Mutating a nanobody against Spx

The target is the transcriptional regulator Spx from Lactococcus taiwanensis: MIKFYFTTSSGSCRKAKAWLLKNNLPFEEINLKTTRLTKEELLHILSLTQNGTHEIISKGGKAYKSLSVDLEQMTLNELFDVLNQNRLLLKRPLLVDEDRLLIGYNEDDIRKFIPRHIRRIHKAQIDQQLSQEILQYN

The starting nanobody, numbered sequentially rather than by an antibody scheme: QVQLVESGGGLVQVGGSLRLSCVVSGSISSFIFEGWYRQAPGKRREMVADIFTDGYIFYAGSVKGRFTISRDNAKKTSYLQMNNVKPEDTGVYYCRLLSYGGYWGQGTQVTVSS

This is the structural model for those sequences.
């Protein structure tokens, strides 16, 4: 099950939601303004990052610039508390399933959430349609 | 500054066991977790196991029940005990330490032969 972490004011979140609906992928909506992260949720997201907690931190907004604490020196419990007190510190959207993490909207990378068997079906349908189109023009 | 060095990789027969070690050297003021990740040829790097500083442990579904992660804080060393190995476990195994930034070892090859 895909978890979709979002805010309603984000254009990138709207694009990600539209993509999920277009591809008929089930997802759970988690509104970052109204919902706290559980510790398990944070740990899972962190385990899926590649290069550090900085990957999920939005540095361009007032929430980051007003921080009185050093993110580089934080313990796990401090990070959990800071993020839940300032959930707009998180980059948006976050798409998370058992094995995959997408940070922000990227129309190429989001395709990794399409199940492999579905991609094989789509390929077969495309090949069949191309064969029929060739026959029409020959 | 911070360096991670894996050891213990090699050739192992299907159904066998292997223990990987990762020693952390250098100075780090705080970190979130240590973990083991692997990459098979032609595939993306995937999580195998993470051990968090508060004691929480995360395993990939494909290794749960067969692999065990542990840490010796005094030696600054994490271990991945691999039991009942399968051909699918073949790949380069990387240890990882996550803080604000992330640190990776250079990797150790594990090859499971039939």
């Amino acid at each position: 099950m895909i978890k979709f972490y979002f805010t309603t004011s984000s254009g990138s979140c709207r694009k990600a939601k539209a993509w999920l609906l277009k591809n008929n992928l089930p997802f759970e909506e988690i509104n970052l303004k109204t919902t706290r992260l559980t510790k398990e949720e944070l740990l899972h997201i962190l385990s899926l990052t590649q290069n550090g907690t900085h990957e999920i931190i939005s540095k361009g907004g007032k929430a980051y610039k007003s921080l009185s604490v050093d993110l580089e020196q934080m313990t796990l419990n401090e990070l959990f508390d800071v993020l839940n007190q300032n959930r707009l510190l998180l980059k948006r959207p976050l798409l998370v399933d058992e094995d995959r993490l997408l940070i922000g909207y990227n129309e190429d990378d989001i395709r990794k959430f399409i199940p492999r068997h579905i991609r094989r079906i789509h390929k077969a349908q495309i090949d069949q349609q191309l064969s029929q189109e060739i026959l029409q023009y020959n | 500054q911070v360096q991670l060095v894996e050891s213990g990789g090699g050739l192992v027969q299907v159904g066998g066991s292997l223990r990987l070690s990762c020693v952390v050297s250098g100075s780090i003021s705080s970190f979130i977790f240590e973990g083991w990740y692997r990459q098979a040829p032609g595939k993306r790097r995937e999580m195998v196991a993470d051990i968090f500083t508060d004691g929480y442990i995360f395993y990939a579904g494909s290794v749960k029940g067969r692999f065990t992660i542990s840490r010796d804080n005094a030696k600054k060393t994490s271990y991945l005990q691999m039991n009942n190995v399968k051909p699918e476990d073949t790949g380069v195994y990387y240890c990882r330490l996550l803080s604000y930034g992330g640190y990776w070892g250079q990797g150790t090859q594990v090859t499971v032969s039939s």

All structures and outcomes here are computed predictions, with no binding measurements behind them.

The first round changes the nanobody's Phe58 to Leu and Tyr100 to Phe. Phe58, in CDR2, rests against target His44. Tyr100, in CDR3, makes backbone hydrogen bonds with target Thr53 and His54, lies against His54, Leu71 and Glu72, and hydrogen bonds to Lys59. Predicted affinity rises, and this becomes the current lead. Leu58 now meets target Leu43, while Phe100 keeps everything but the Lys59 bond. The hydroxyl seems dispensable, though either mutation could account for the gain.

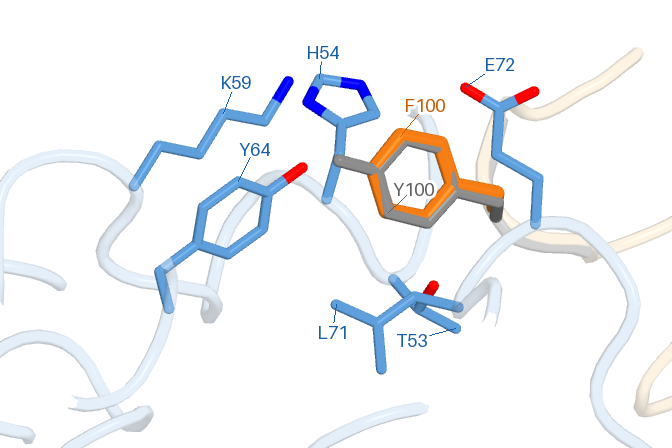
Tyr100 to Phe near target Thr53, His54, Lys59, Leu71 and Glu72, with the old side chain gray, the new one orange and target residues blue. Here and below, any dashes link polar atoms that lie close in one sampled model; some don't hold up in repeat predictions, and the text doesn't count them.

Round two tries Asp54 to Leu and Tyr103 to Arg. Asp54, in CDR2, forms a salt bridge with target Lys39, and Tyr103, in CDR3, only grazes target Asn51. The modelled interaction gets much weaker, with no reliable placement of the nanobody. Leucine cannot pair with lysine's charge, a plausible cost, but the arginine may contribute too.

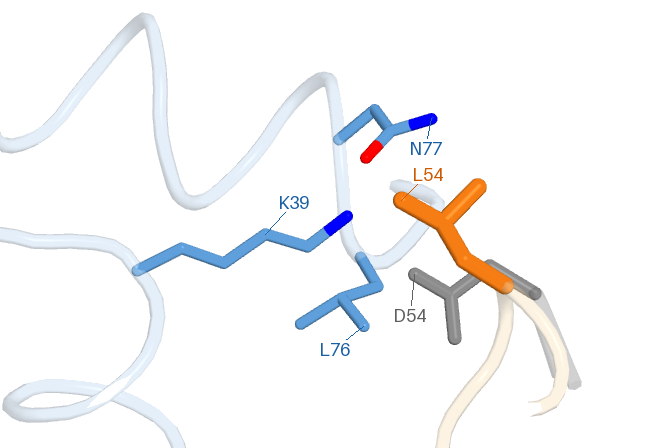
Asp54 to Leu, overlaid on the lead's pose, with target Lys39, Leu76 and Asn77.

Next, Phe100 to Asn replaces the ring lying against target His54, Leu71 and Glu72. Predicted affinity falls sharply, and the binding arrangement becomes uncertain. A short polar amide probably cannot cover the surface that the ring does.

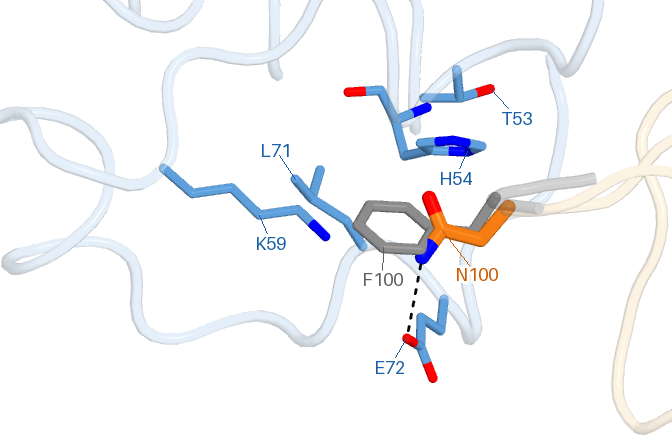
Phe100 to Asn beside target Thr53, His54, Lys59, Leu71 and Glu72.

Round four changes Ser99 to Phe, at a CDR3 position whose backbone hydrogen bonds to that of target Thr53. This variant is far inferior by the score. The bond survives, so the contacts do not explain the loss. The loop may accommodate a bulky group poorly here.

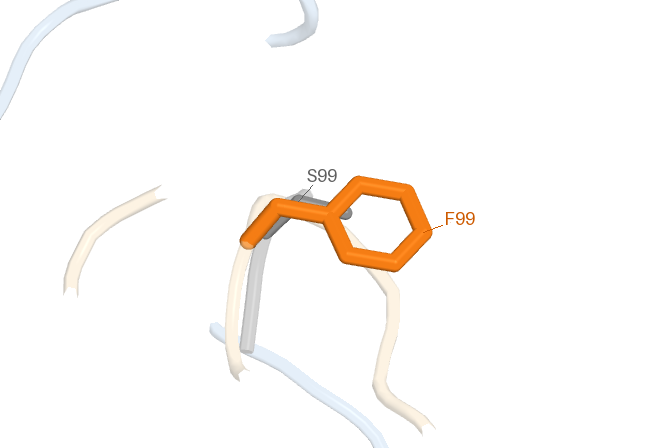
Ser99 to Phe, with no target residue near enough to draw.

Ser30 to Thr and Phe52 to Gln come together. Ser30, in CDR1, sits against target Gln73 and hydrogen bonds to the backbone of Gln73 and Met74. Phe52, in CDR2, covers target Leu43 and Leu76. The pair is predicted to bind much more weakly, and no convincing complex emerges. Glutamine is likely a poor partner for two leucines, although threonine's extra methyl could also interfere.

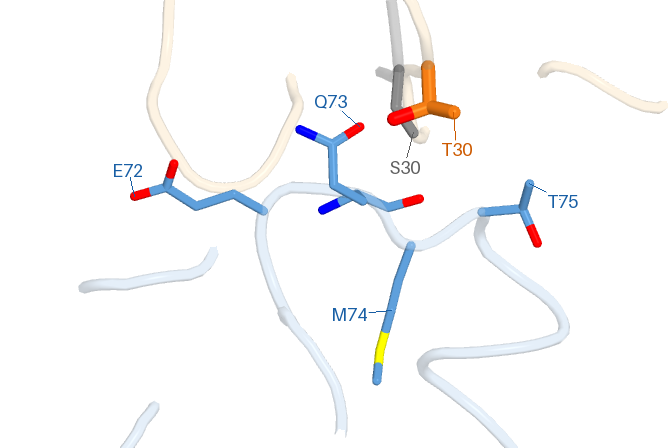
Ser30 to Thr alongside target Glu72, Gln73, Met74 and Thr75.

Round six makes two CDR2 mutations, Asp50 to Gly and Thr53 to Phe. The old residues only brush the target, at Ser47 and Leu76 respectively. Predicted affinity decreases steeply, leaving the pose in doubt. Such faint contacts offer little explanation, but glycine might loosen the strand or the ring might crowd the interface.

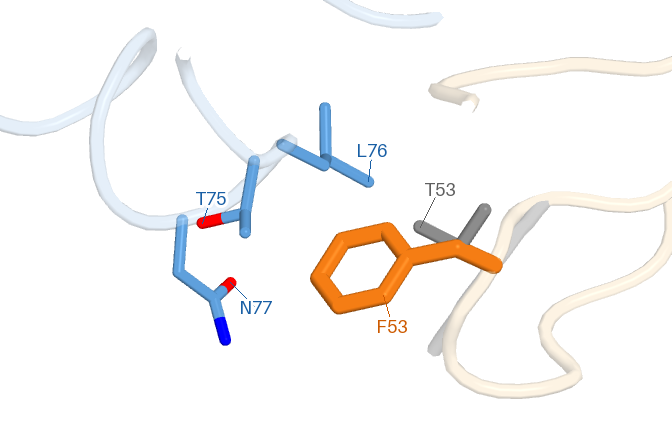
The nanobody's Thr53 to Phe, overlaid on the lead's pose, near target Thr75, Leu76 and Asn77.

In round seven, Phe33 to Gly removes a CDR1 ring that presses on target Leu46 and Ser47. The modelled interaction gets stronger, and the mutation joins the lead. Gly33 has no consistent contact of its own. However, the nanobody's Arg96 gains a hydrogen bond to the target Leu46 backbone and its Tyr56 reaches target Glu40, while Ser30 loses its bond to Gln73. The ring may have kept neighbouring residues from settling against the target.

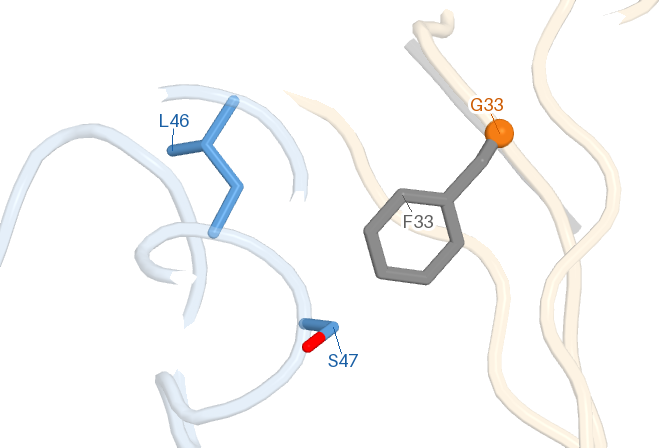
Phe33 to Gly opposite target Leu46 and Ser47.

Round eight pairs Asp54 to Phe with Arg96 to His. Asp54 bridges to target Lys39 and touches Leu76. Arg96, in CDR3, hydrogen bonds to the backbone of target Leu46 and Thr49 and to the Thr49 side chain. Predicted affinity drops a long way, and the nanobody has no dependable pose. Phenylalanine lacks the charge and histidine the reach of the originals, so either could be responsible.

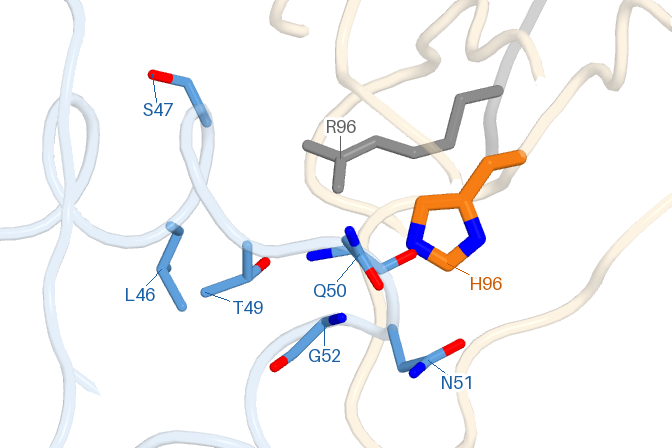
Arg96 to His near target Leu46, Ser47 and Thr49 through Gly52.

Phe100 to Leu follows, at a ring that in the current lead contacts target His54, Lys59, Leu71 and Glu72. The variant is predicted to bind more weakly. Leucine keeps the backbone bonds and most of the packing, and adds target Thr53, but it misses Lys59, and Arg96 loses its bond to Leu46. With leucine costing less than asparagine did, the site seems to prefer a nonpolar group, ideally a broad ring.

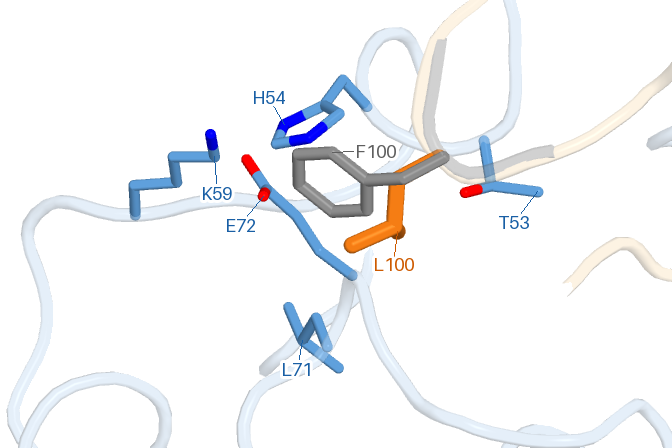
Phe100 to Leu among target Thr53, His54, Lys59, Leu71 and Glu72.

Round ten tests Ser29 to Gly and Phe52 to Asp. Ser29, in CDR1, hydrogen bonds to target Gln73, and Phe52 leans on target Leu43. The modelled interaction weakens greatly. Gly29 hardly reaches Gln73, while Asp52 leaves Leu43, touches Leu76 and forms a salt bridge with Lys39. Nearby contacts shuffle, and the nanobody's Leu98 loses target Leu46. The new charge pair apparently cannot repay the lost packing and hydrogen bonding.

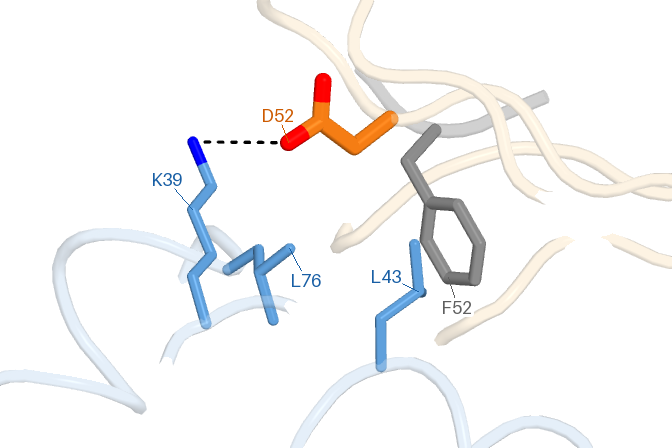
Phe52 to Asp with target Lys39, Leu43 and Leu76.

Round eleven changes the nanobody's Thr53 to Asp and Gly101 to His. Thr53 skims target Leu76, and Gly101, in CDR3, lies just within reach of target Asn51, Gly52 and His54. Predicted affinity increases, so both are carried forward. Asp53 sits against Leu76 and hydrogen bonds to its backbone, whereas His101 remains peripheral. The nanobody gives up its Ser30 bond to Met74 and its Tyr56 contact with Glu40. The aspartate's new bond is a plausible source of the gain, but neither mutation is tested alone.

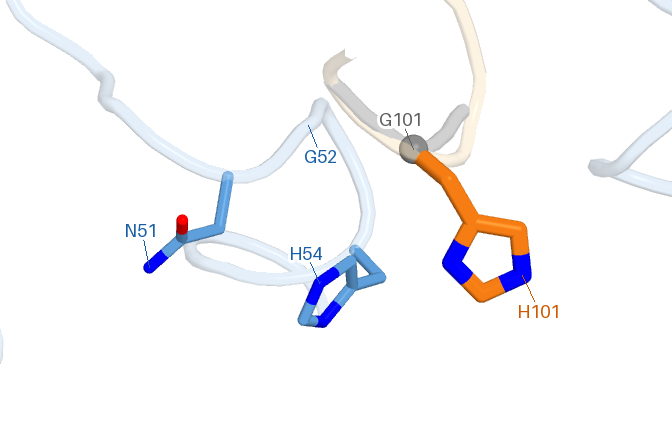
Gly101 to His near target Asn51, Gly52 and His54.

Tyr56 to Trp and Leu98 to Tyr enlarge two side chains. Tyr56, in CDR2, touches target Leu43, and Leu98, in CDR3, nestles against target Leu46, Gly52 and Thr53. By the score, the result is greatly inferior. Trp56 adds contacts with target Lys39 and Glu40, but Tyr98 trades Gly52 and Thr53 for Ser47, and Arg96 loses its Leu46 bond. Tyrosine may be too large for leucine's niche, though the tryptophan cannot be cleared of blame.

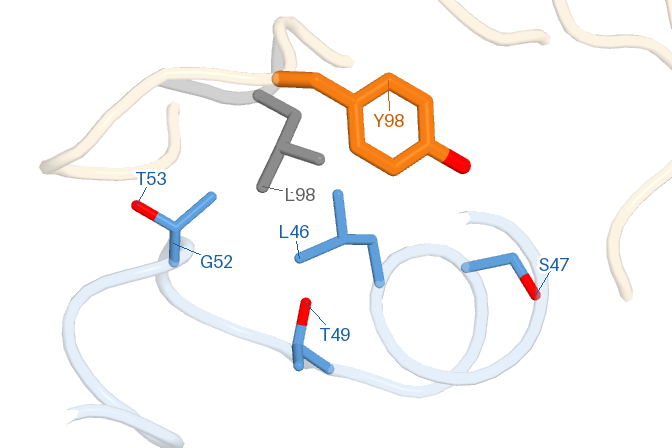
Leu98 to Tyr beside target Leu46, Ser47, Thr49, Gly52 and Thr53.

Round thirteen combines Leu98 to Gly, in that same niche, with Ser99 to Asn, where the backbone pairs with target Thr53. Predicted affinity falls heavily, and no trustworthy pose is found. Emptying the space beside target Leu46 probably hurts, and a larger residue at 99 may add to the cost.

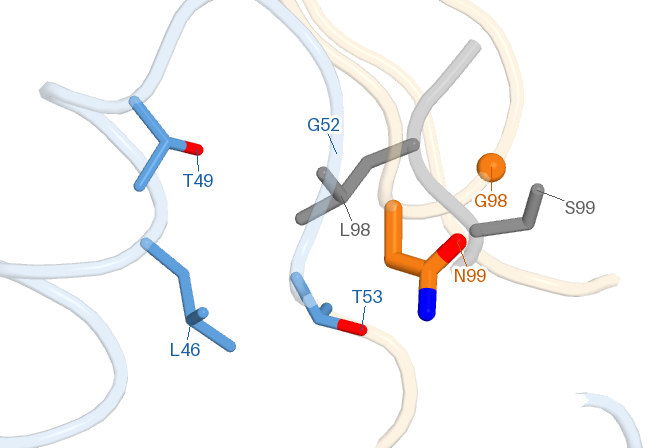
Leu98 to Gly and Ser99 to Asn, overlaid on the lead's pose, with target Leu46, Thr49, Gly52 and Thr53.

Next are Tyr56 to Glu and Arg96 to Tyr, replacing the ring on target Leu43 and the hydrogen bond donor to target Leu46 and Thr49. This design is predicted to bind far more weakly, with its position unresolved. Glutamate would bring a charge to a leucine and near target Glu40, and tyrosine cannot reproduce arginine's several bonds. Both are plausible causes.

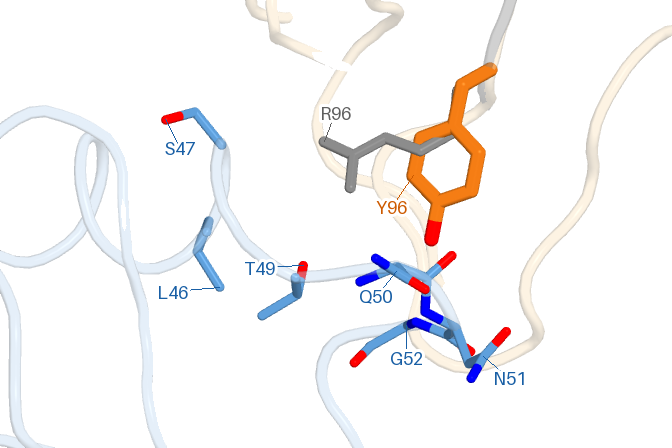
Arg96 to Tyr, overlaid on the lead's pose, near target Leu46, Ser47 and Thr49 through Gly52.

Round fifteen brings Ile32 to Met and Arg96 to Lys. Ile32, in CDR1, rests on target Leu76, while Arg96 ties together target Leu46 and Thr49. Predicted affinity decreases. Met32 spreads over target Thr75, Leu76 and Leu79, but Lys96 keeps only the Thr49 backbone bond. Elsewhere in the nanobody, Leu98 slips off Leu46 and Gly52, Ser29 loses Gln73, and Ser30 regains Met74. Positive charge alone may not replace arginine's branched set of donors, although methionine could also shift the fit.

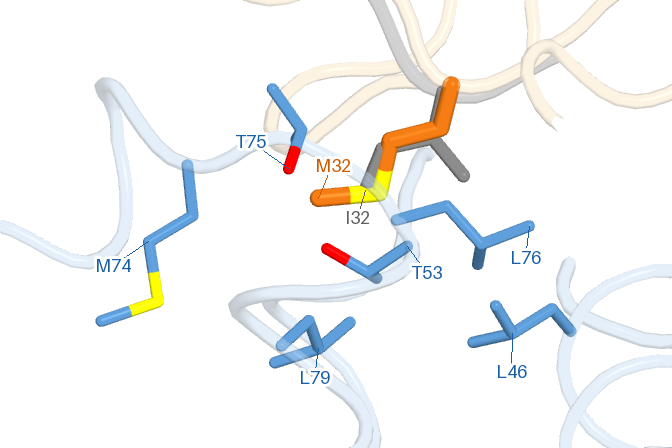
Ile32 to Met with target Leu46, Met74, Thr75, Leu76 and Leu79.

Round sixteen changes Ser99 to Gly and Gly102 to Ala. These CDR3 residues make backbone hydrogen bonds with target Thr53 and Asn51 respectively. The modelled interaction strengthens, and the pair enters the lead. Both bonds persist, Ala102 now packs against Asn51, and His101 settles onto target His54. The added methyl may fill a small gap, and glycine may let the loop lie closer, but their effects cannot be separated.

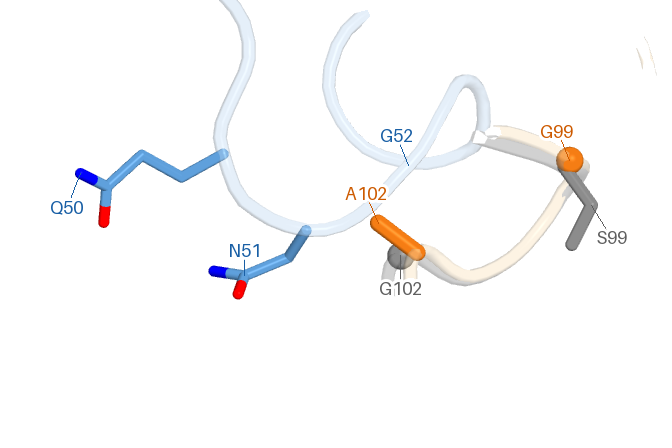
Ser99 to Gly and Gly102 to Ala near target Gln50, Asn51 and Gly52.

That design is the best overall. It carries Gly33, Asp53, Leu58, Gly99, Phe100, His101 and Ala102, has a confidently modelled interface, and is far superior to the start by the score.

Its sequence is: QVQLVESGGGLVQVGGSLRLSCVVSGSISSFIGEGWYRQAPGKRREMVADIFDDGYILYAGSVKGRFTISRDNAKKTSYLQMNNVKPEDTGVYYCRLLGFHAYWGQGTQVTVSS

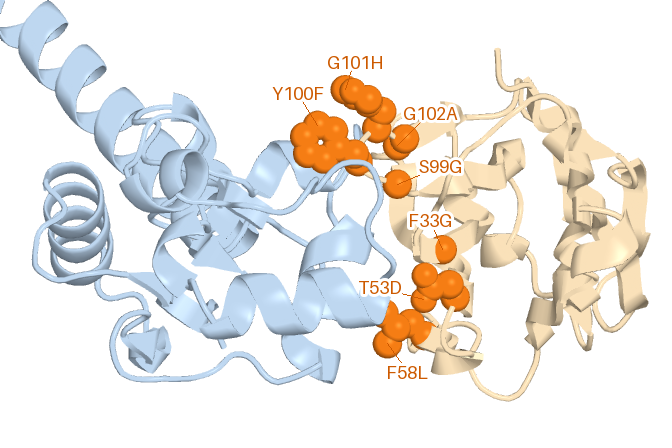
The whole final complex, with the target pale blue, the nanobody pale orange and side chains that differ from the start as orange spheres.

Against Spx, the predictions favor a CDR3 that pairs its backbone with target Asn51, Thr53 and His54. They favor arginine at nanobody position 96 for bonds to target Leu46 and Thr49, a medium hydrophobe like leucine at 98, small residues at 99 and 102, and an aromatic ring at 100 over target His54, Leu71 and Glu72.

Across the other loops, the favored design covers target Leu43 and Leu76 with Ile32, Phe52, Tyr56 and Leu58. Polar groups surround that patch: Asp53 bonds to the target Leu76 backbone, Asp54 pairs with Lys39, and Ser29 and Ser30 meet Gln73. Many of these preferences come from paired mutations and remain tentative. The clearest things to avoid are a bulky ring at 33 or 99 and a small polar residue at 100, followed by polar replacements at 52 or 56 and the loss of Asp54 or Arg96.